The target is an AbiV family abortive infection protein from Mycobacteriaceae.

Target sequence: MTMRLSARDSRDYWRTLMANVVALIGDAHVLLDHGSPGRARSLLILAQEELARATVLYDAAVPAWEGRAKTVELPQRPHPTKPDRTLPHLTASKNHQEKIAVADIYGHNLKPFWGDYSDWVESETGPASRDSANIDREKQAGFYVDTKLTGGRFASPLDVAREPVVAELERVAGVAEMALIADHTRMQALGTAESDDSAQHLHMMVLAYAHPDLWTEA

Starting binder sequence: SKKEIRGLRRLIKKLEDLIAETRAKSDGDGAKAAVEALQNAIYLYKDLIKYVKRQMRKNGEDPDDDD

Here is the predicted structure of the unmutated complex.
């Protein structure tokens, strides 16, 4: 059984997911400025997962937005606490999410501009090149001390190095920006792109994170 | 703000330079795809400048004023 959404509702849903992606990136940036790179890393993993969900929704919605279908059909899963309700099942497969987010949007020669873009293009697992079990462990590692000793010490989120997390923030923001660029390009090609101030607002919010030198004056 | 417009113009210039560099190195299918993607980004950034100008006008600011 599938859930059906109108083209308009699916558009609002996608923008809402992308707004949360941008908010998670912004919160991670605040945590980095506060000296909490472990927690920032966990928020960036959450942002990547939300971006993957937004990509699954986007692909399912394209036929309706292009006028090839009347509704958007999404798979469903049971609601975790309300037995008579269902939720959309926006779990990206590794191959689906990775191929659509990377190969179809920007081409293979954009590395120097969008950071390490080749990880997105050449990887079957997408921006993080990670399996699902490792991702869950990494999320927990940003909040909790591990009970397992490594090198005679307990691993702590307080020991997470800042610089790799700064680089990861820039990369995740770049992927979010690429999704917004691809959407704008599609809507313009369809001739249906009136100015979408909400999407443009989200893009302006993510630009400084994706291009940290943008506001630096000569 | 005008700072945002200046930043977007710098970004557009960087992309224009990258397009020129890409064309100078290759005319294969990979280079053509990269140029197209860069051009699409430039079109979006130009639309973002229009967006910023609209927001400035809504706030009573003149986006075309040369400060």
């Amino acid at each position: 059984m599938t859930m059906r959404l109108s083209a308009r509702d699916s558009r609002d849903y996608w923008r809402t997911l992308m707004a949360n992606v941008v908010a998670l990136i912004g919160d991670a940036h605040v945590l980095l400025d506060h000296g909490s790179p472990g927690r920032a890393r966990s928020l960036l993993i959450l942002a990547q997962e939300e971006l993957a969900r937004a990509t699954v929704l986007y692909d399912a919605a394209v036929p309706a937005w292009e006028g090839r279908a009347k509704t958007v059909e999404l798979p469903q899963r049971p609601h975790p606490t309300k037995p008579d309700r269902t939720l959309p099942h926006l779990t990206a497969s590794k191959n689906h999410q990775e191929k659509i987010a990377v190969a179809d949007i920007y081409g293979h020669n954009l590395k120097p501009f969008w950071g390490d873009y080749s990880d997105w293009v050449e990887s079957e697992t997408g921006p993080a090149s990670r399996d699902s079990a490792n991702i869950d462990r990494e999320k927990q590692a940003g909040f909790y001390v591990d009970t397992k000793l490594t090198g005679g010490r307990f691993a702590s989120p307080l020991d997470v190095a800042r610089e790799p997390v700064v680089a990861e923030l820039e990369r995740v923001a770049g992927v979010a920006e690429m999704a917004l660029i691809a959407d704008h390009t599609r809507m313009q090609a369809l001739g249906t792109a009136e100015s979408d101030d909400s999407a443009q607002h989200l893009h302006m919010m993510v630009l400084a994170y994706a291009h940290p030198d943008l506001w630096t004056e000569a | 703000s005008k700072k945002e417009i200046r930043g977007l113009r710098r970004l557009i210039k960087k992309l224009e330079d990258l397009i020129a560099e890409t064309r100078a190195k290759s005319d294969g299918d990979g280079a053509k795809a990269a140029v197209e993607a860069l051009q699409n980004a430039i079109y979006l950034y130009k639309d973002l400048i229009k967006y910023v100008k609209r927001q400035m006008r809504k706030n009573g600011e003149d986006p075309d004023d040369d400060d």

All structures and effects on binding are computed, and none has been measured by experiment.

## Variant 1: L18G and Y45E

Relative to the starting design, L18G with Y45E is predicted to disfavor complex formation. Binder Y45, on helix 2, hydrogen-bonds to target E177 and packs against L207, while binder L18, on helix 1, only grazes target F113. The variant cannot be placed reliably on the target, so its contacts are unknown. Glutamate may repel target E177, and glycine may destabilize helix 1, but the effects cannot be separated. The starting design remains the incumbent.

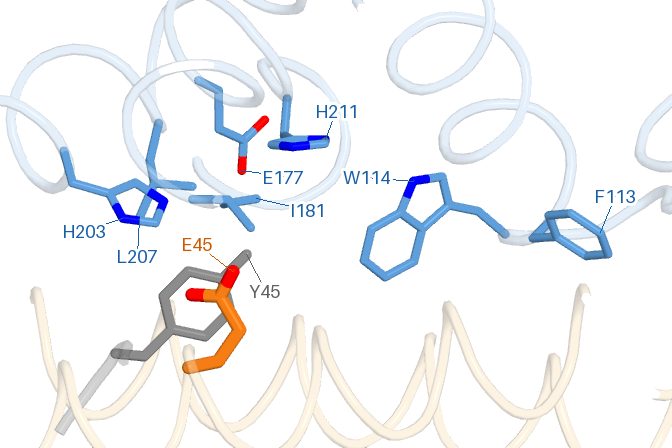
The Y45E swap is shown with the old side chain in gray, the new one in orange, and target residues including E177, L207 and H211 in blue. These views use one predicted model apiece and draw its polar contacts as dashes; a bond that most other predictions lack is treated as absent in the text.

## Variant 2: K3V

For binding to the target, K3V is predicted to be neutral. The helix 1 lysine rests against target W215, which the shorter valine scarcely reaches, and binder R6 loses its salt bridge to target E217. Neither interaction appears essential. The incumbent is unchanged.

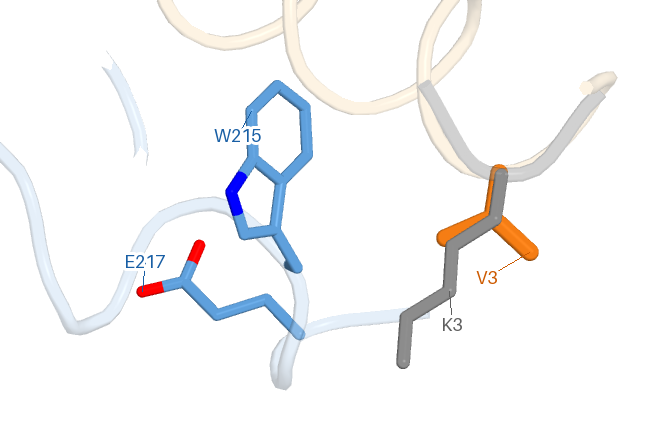
The K3V swap is shown beside target W215 and E217.

## Variant 3: Y43Q

What Y43Q does to predicted binding is strengthen it. Tyrosine and glutamine at this helix 2 position both make only marginal contact with target Q188, so the contacts do not explain why the smaller, more polar side chain is preferred. The swap is carried forward in the new incumbent.

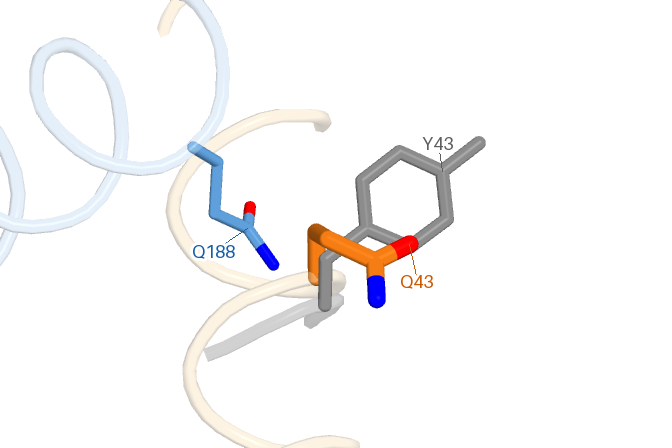
The Y43Q swap is shown with target Q188.

## Variant 4: L18I and A34M

Relative to the incumbent, L18I with A34M seems to leave modelled complex formation unaffected. On helix 2, methionine keeps alanine's contact with target N109 and extends to L110. On helix 1, leucine packs against that same target L110, whereas isoleucine merely brushes F113. A gain and a loss of nonpolar contact may cancel. Neither swap is kept.

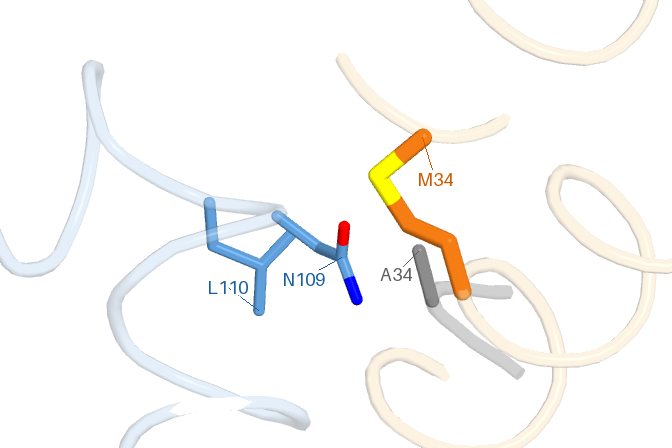
The A34M swap is shown with target N109 and L110.

## Variant 5: L8M

For binding to the target, L8M is predicted to be detrimental. The helix 1 leucine packs against target M204, and methionine retains that contact while also reaching L207. The contacts alone do not account for the decline, although a flexible methionine may pay a greater price for being held in place than a branched leucine. The incumbent keeps L8.

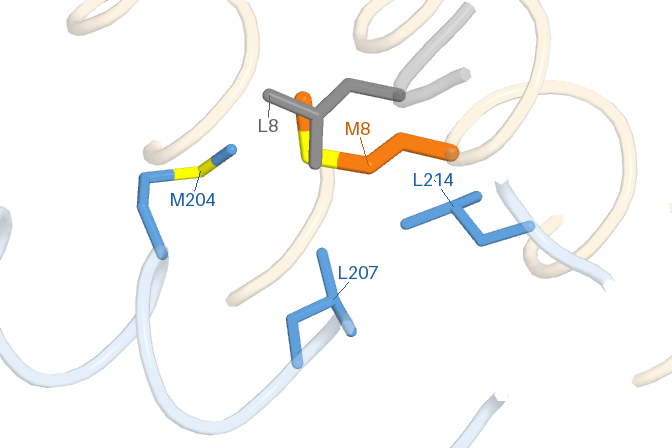
The L8M swap is shown with target M204, L207 and L214.

## Variant 6: G7V

G7V leaves predicted binding as it is. The helix 1 glycine lies at the limit of contact with target L214 and W215, and valine supplies a side chain that packs against W215. Binder L8 also gains contact with target L207, but binder D47 now sits near the like-charged target E194, which may offset the added packing. The swap is not adopted.

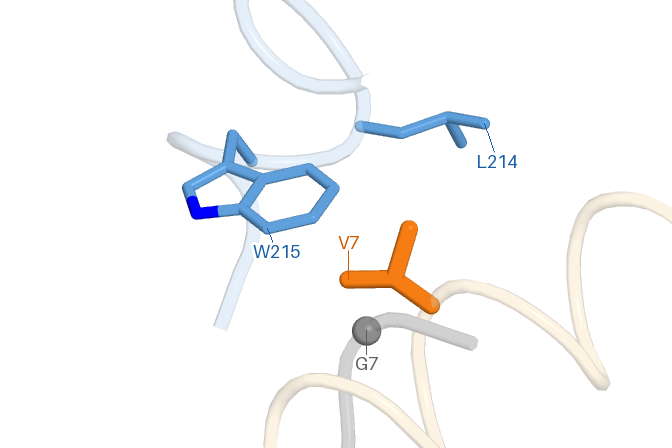
The G7V swap is shown beside target L214 and W215.

## Variant 7: E4Q and L44T

Relative to the incumbent, E4Q with L44T is predicted to favor complex formation by a large margin. On helix 1, glutamine lies against target M204 and W215 just as glutamate does. On helix 2, threonine preserves leucine's packing with target I181 and H184 but no longer reaches H203. Binder D47 gains a backbone hydrogen bond with target Q200, and binder K3 stops packing against target W215.

A smaller residue at binder position 44 may let helix 2 settle more favorably, and removing a charge beside nonpolar target residues could also help. Neither swap is tested alone, so the gain belongs to the pair. Both join Y43Q in the new incumbent.

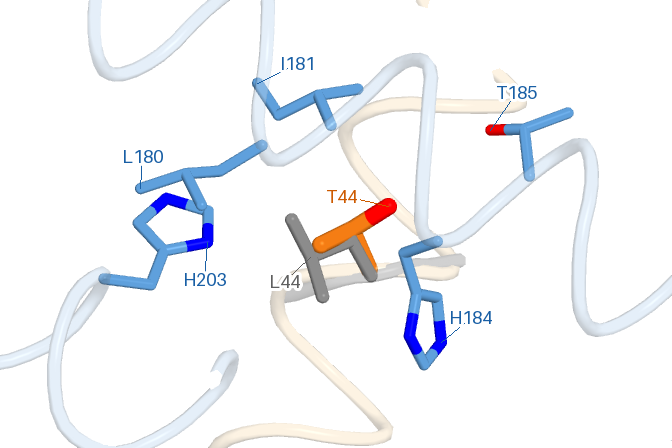
The L44T swap is shown with target residues including I181, H184 and H203.

## Variant 8: K3R

For binding to the target, K3R is computed to be neutral. The helix 1 lysine now only skims target A218, and arginine finds no lasting partner, consistent with a peripheral position. Binder Y45 picks up contact with target F113 without evident benefit. The incumbent stands.

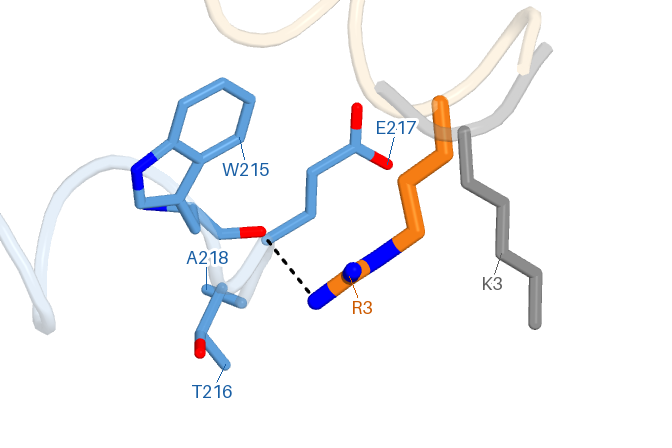
The K3R swap is shown with target W215, T216, E217 and A218.

## Variant 9: A41V

A41V leaves modelled binding essentially as it is. The helix 2 alanine sits against target W114 and I181, and valine adds Y106 to these, while binder Y45 gains contact with target F113. This hydrophobic site appears to accommodate a slightly larger side chain without rewarding it. The incumbent keeps A41.

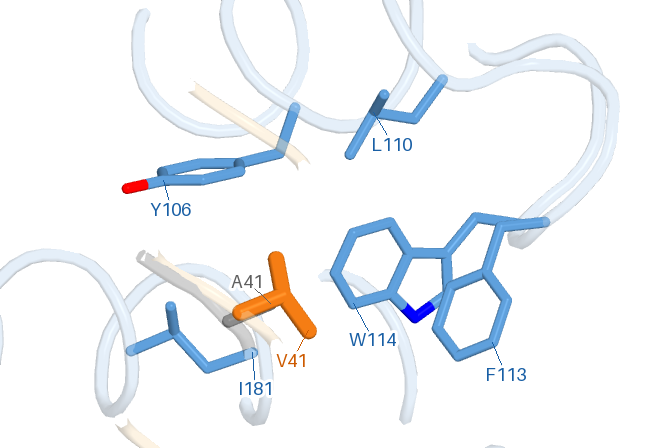
The A41V swap is shown with target residues including Y106, W114 and I181.

## Variant 10: R9K

Relative to the incumbent, R9K is expected to leave complex formation unaffected. Neither side chain at this helix 1 position engages the target persistently, and both carry a positive charge, so the target probably experiences little difference. The swap is not retained.

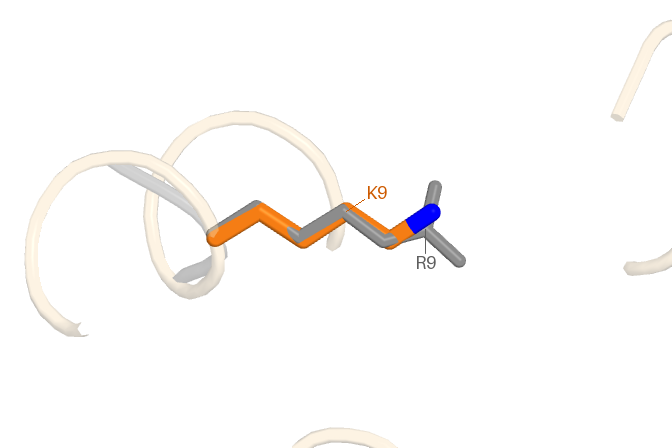
The R9K swap is shown with no target residue near enough to be drawn.

## Variant 11: G7A and L18Q

For binding to the target, G7A with L18Q is predicted to be neutral. On helix 1, alanine turns glycine's marginal contact with target L214 and W215 into packing. Binder L18 rests on target P112 in the incumbent, whereas glutamine only grazes F113 and G115.

The binder also shifts on the target. Its L8 gains target L207, its L38 moves from target L110 to F113, and its L11 and K14 lose target F113. Packing thus seems to be redistributed with no net gain, and neither swap is kept.

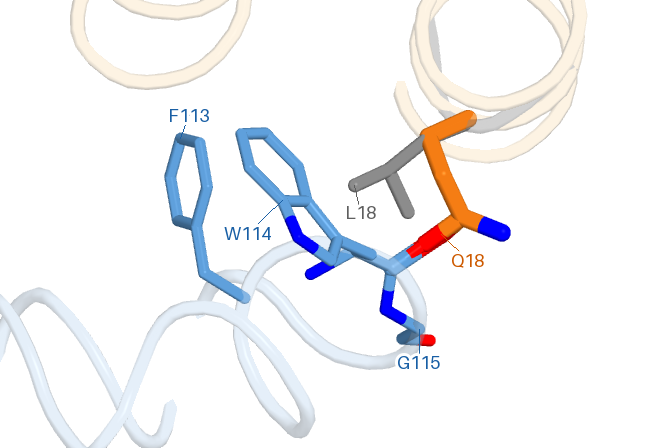
The L18Q swap is shown near target F113, W114 and G115, with the old binder superimposed on the new pose.

## Variant 12: Q4D

Q4D makes no appreciable difference to predicted binding. Aspartate, like glutamine, packs from helix 1 against target M204 and W215. A negative charge is therefore tolerated here, which cautions against explaining variant 7 simply as charge removal. The incumbent keeps Q4.

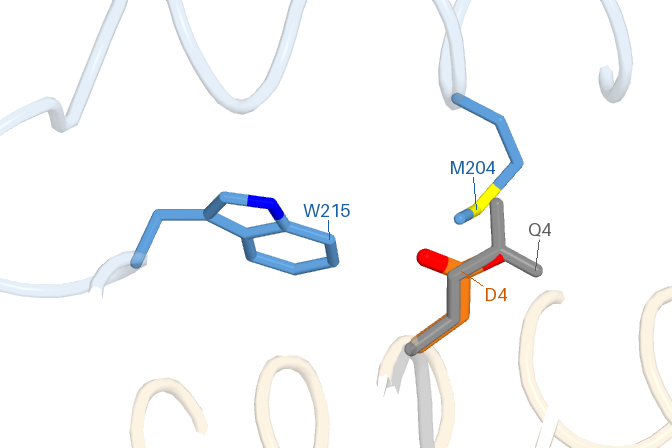
The Q4D swap is shown with target M204 and W215.

## Variant 13: R54K

Relative to the incumbent, R54K seems to leave computed complex formation unaffected. The helix 2 arginine forms a salt bridge with target D197 and a hydrogen bond to Q200. Lysine maintains only the salt bridge, suggesting that the hydrogen bond is dispensable while the charge pair remains. The incumbent is unchanged.

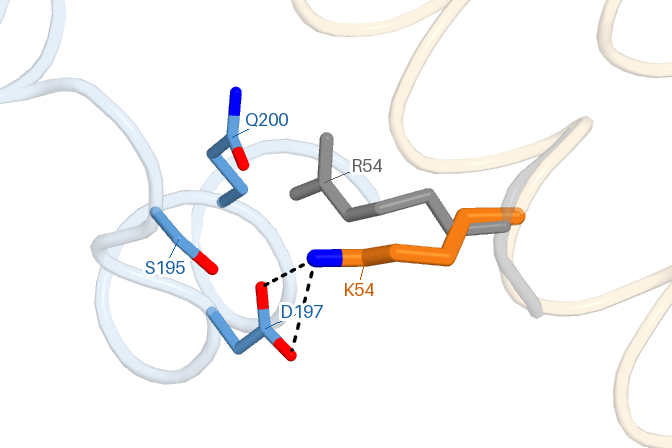
The R54K swap is shown with target S195, D197 and Q200.

## Variant 14: L15M and N40L

For binding to the target, L15M with N40L is modelled as neutral. On helix 1, methionine contacts target W114 where leucine contacts F113. On helix 2, leucine takes over asparagine's packing against target T185. Binder L11 and K14 lose target F113, and binder L38 loses target L110, so this part of the interface again appears to tolerate rearrangement. Neither swap is carried forward.

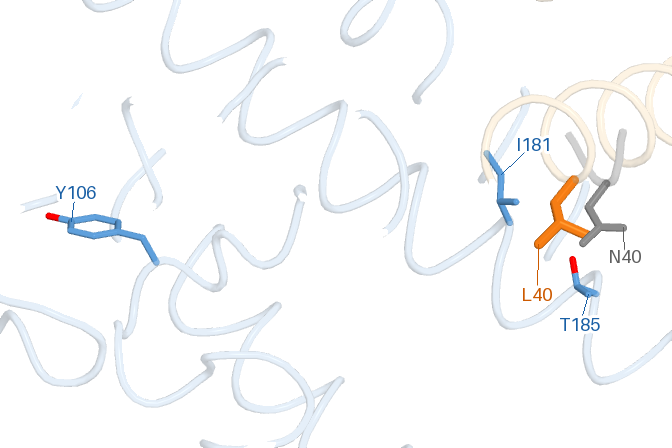
The N40L swap is shown with target Y106, I181 and T185.

## Variant 15: R10P and Y51I

What R10P with Y51I does to predicted binding is weaken it greatly. On helix 1, arginine hydrogen-bonds to the backbone of target L214, a residue that proline hardly contacts. On helix 2, tyrosine spans target D197, Q200, H201 and M204, while isoleucine reaches only Q200. Binder Y45 also loses its packing against target E177, and the hydrogen bonds linking binder D47 and R54 to target Q200 disappear.

Proline probably distorts helix 1, and isoleucine probably cannot replace the broad surface of an aromatic ring. Either or both could be responsible, and the incumbent stands.

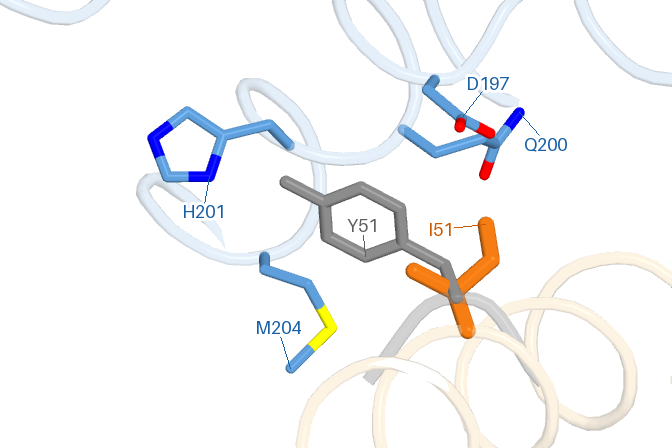
The Y51I swap is shown with target D197, Q200, H201 and M204.

## Variant 16: Q4A

Relative to the incumbent, Q4A is predicted to leave complex formation unaffected. Alanine keeps glutamine's contact with target W215 but falls short of M204. Together with Q4D, this suggests that this helix 1 position requires neither a long side chain nor an amide. The swap is not adopted.

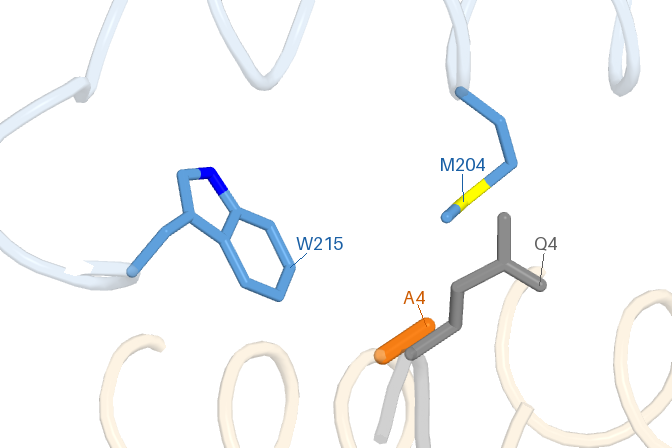
The Q4A swap is shown beside target M204 and W215.

## Variant 17: L48Y

For binding to the target, L48Y is predicted to be strongly detrimental. The helix 2 leucine fits against target Q200, H203 and M204, and tyrosine keeps these contacts while adding a hydrogen bond to H203. However, binder Y45 loses packing with target E177, binder D47 its backbone hydrogen bond with target Q200, and binder Y51 its contact with target H201. The bulky ring likely wedges its neighbors away from the target, costing more than the new bond provides. The incumbent keeps L48.

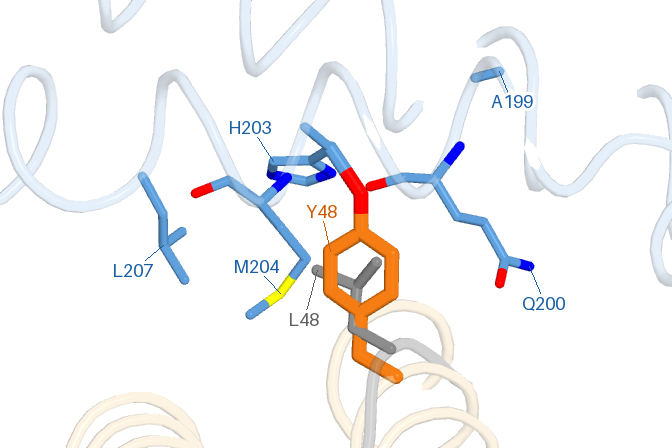
The L48Y swap is shown with target residues including Q200, H203 and M204.

## Variant 18: K3H and N40Y

K3H with N40Y leaves expected binding as it is. Where the helix 1 lysine only brushes target A218, histidine packs against W215 and forms a backbone hydrogen bond with it. On helix 2, tyrosine rests on target T185 as asparagine does. Both positions appear permissive, and neither swap is kept.

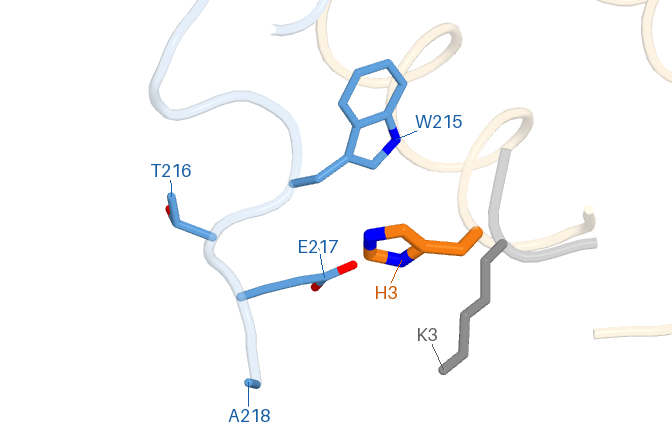
The K3H swap is shown beside target W215, T216, E217 and A218.

## Final design and target preferences

The best design of the series is variant 7, which carries E4Q, Y43Q and L44T. It is predicted to bind far better than the starting design, and its interface is modelled with confidence.

Final binder sequence: SKKQIRGLRRLIKKLEDLIAETRAKSDGDGAKAAVEALQNAIQTYKDLIKYVKRQMRKNGEDPDDDD

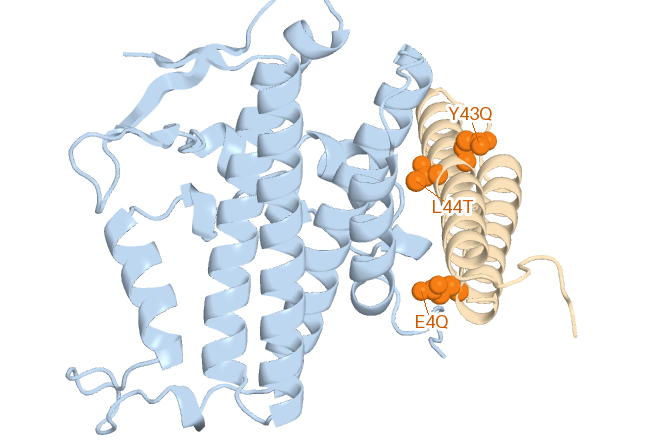
The whole final complex is shown with the target in pale blue, the binder in pale orange, and the side chains that differ from the start as orange spheres.

The predictions favor an interface built around binder helix 2. Position 48 suits leucine, rather than a bulky ring, against target Q200, H203 and M204. Flanking it, binder Y45 hydrogen-bonds to target E177 and H211, and binder Y51 covers target D197, Q200, H201 and M204, although the evidence for each tyrosine comes from a paired swap. Binder D47 hydrogen-bonds to target H184 and Q188, and either arginine or lysine at binder position 54 pairs with target D197. Glutamine is favored over tyrosine at binder position 43, and T44 is favored in combination with Q4.

On binder helix 1, the predictions prefer leucine to methionine at position 8, facing target M204, while binder L11 and L15 lie against target F113. Binder positions 3, 4, 7, 9, 40 and 41 tolerate alternatives, and added contact alone does not ensure better predicted binding. The changes to avoid are tyrosine at position 48, methionine at position 8, and combinations that put glycine or proline into helix 1 while replacing Y45 or Y51.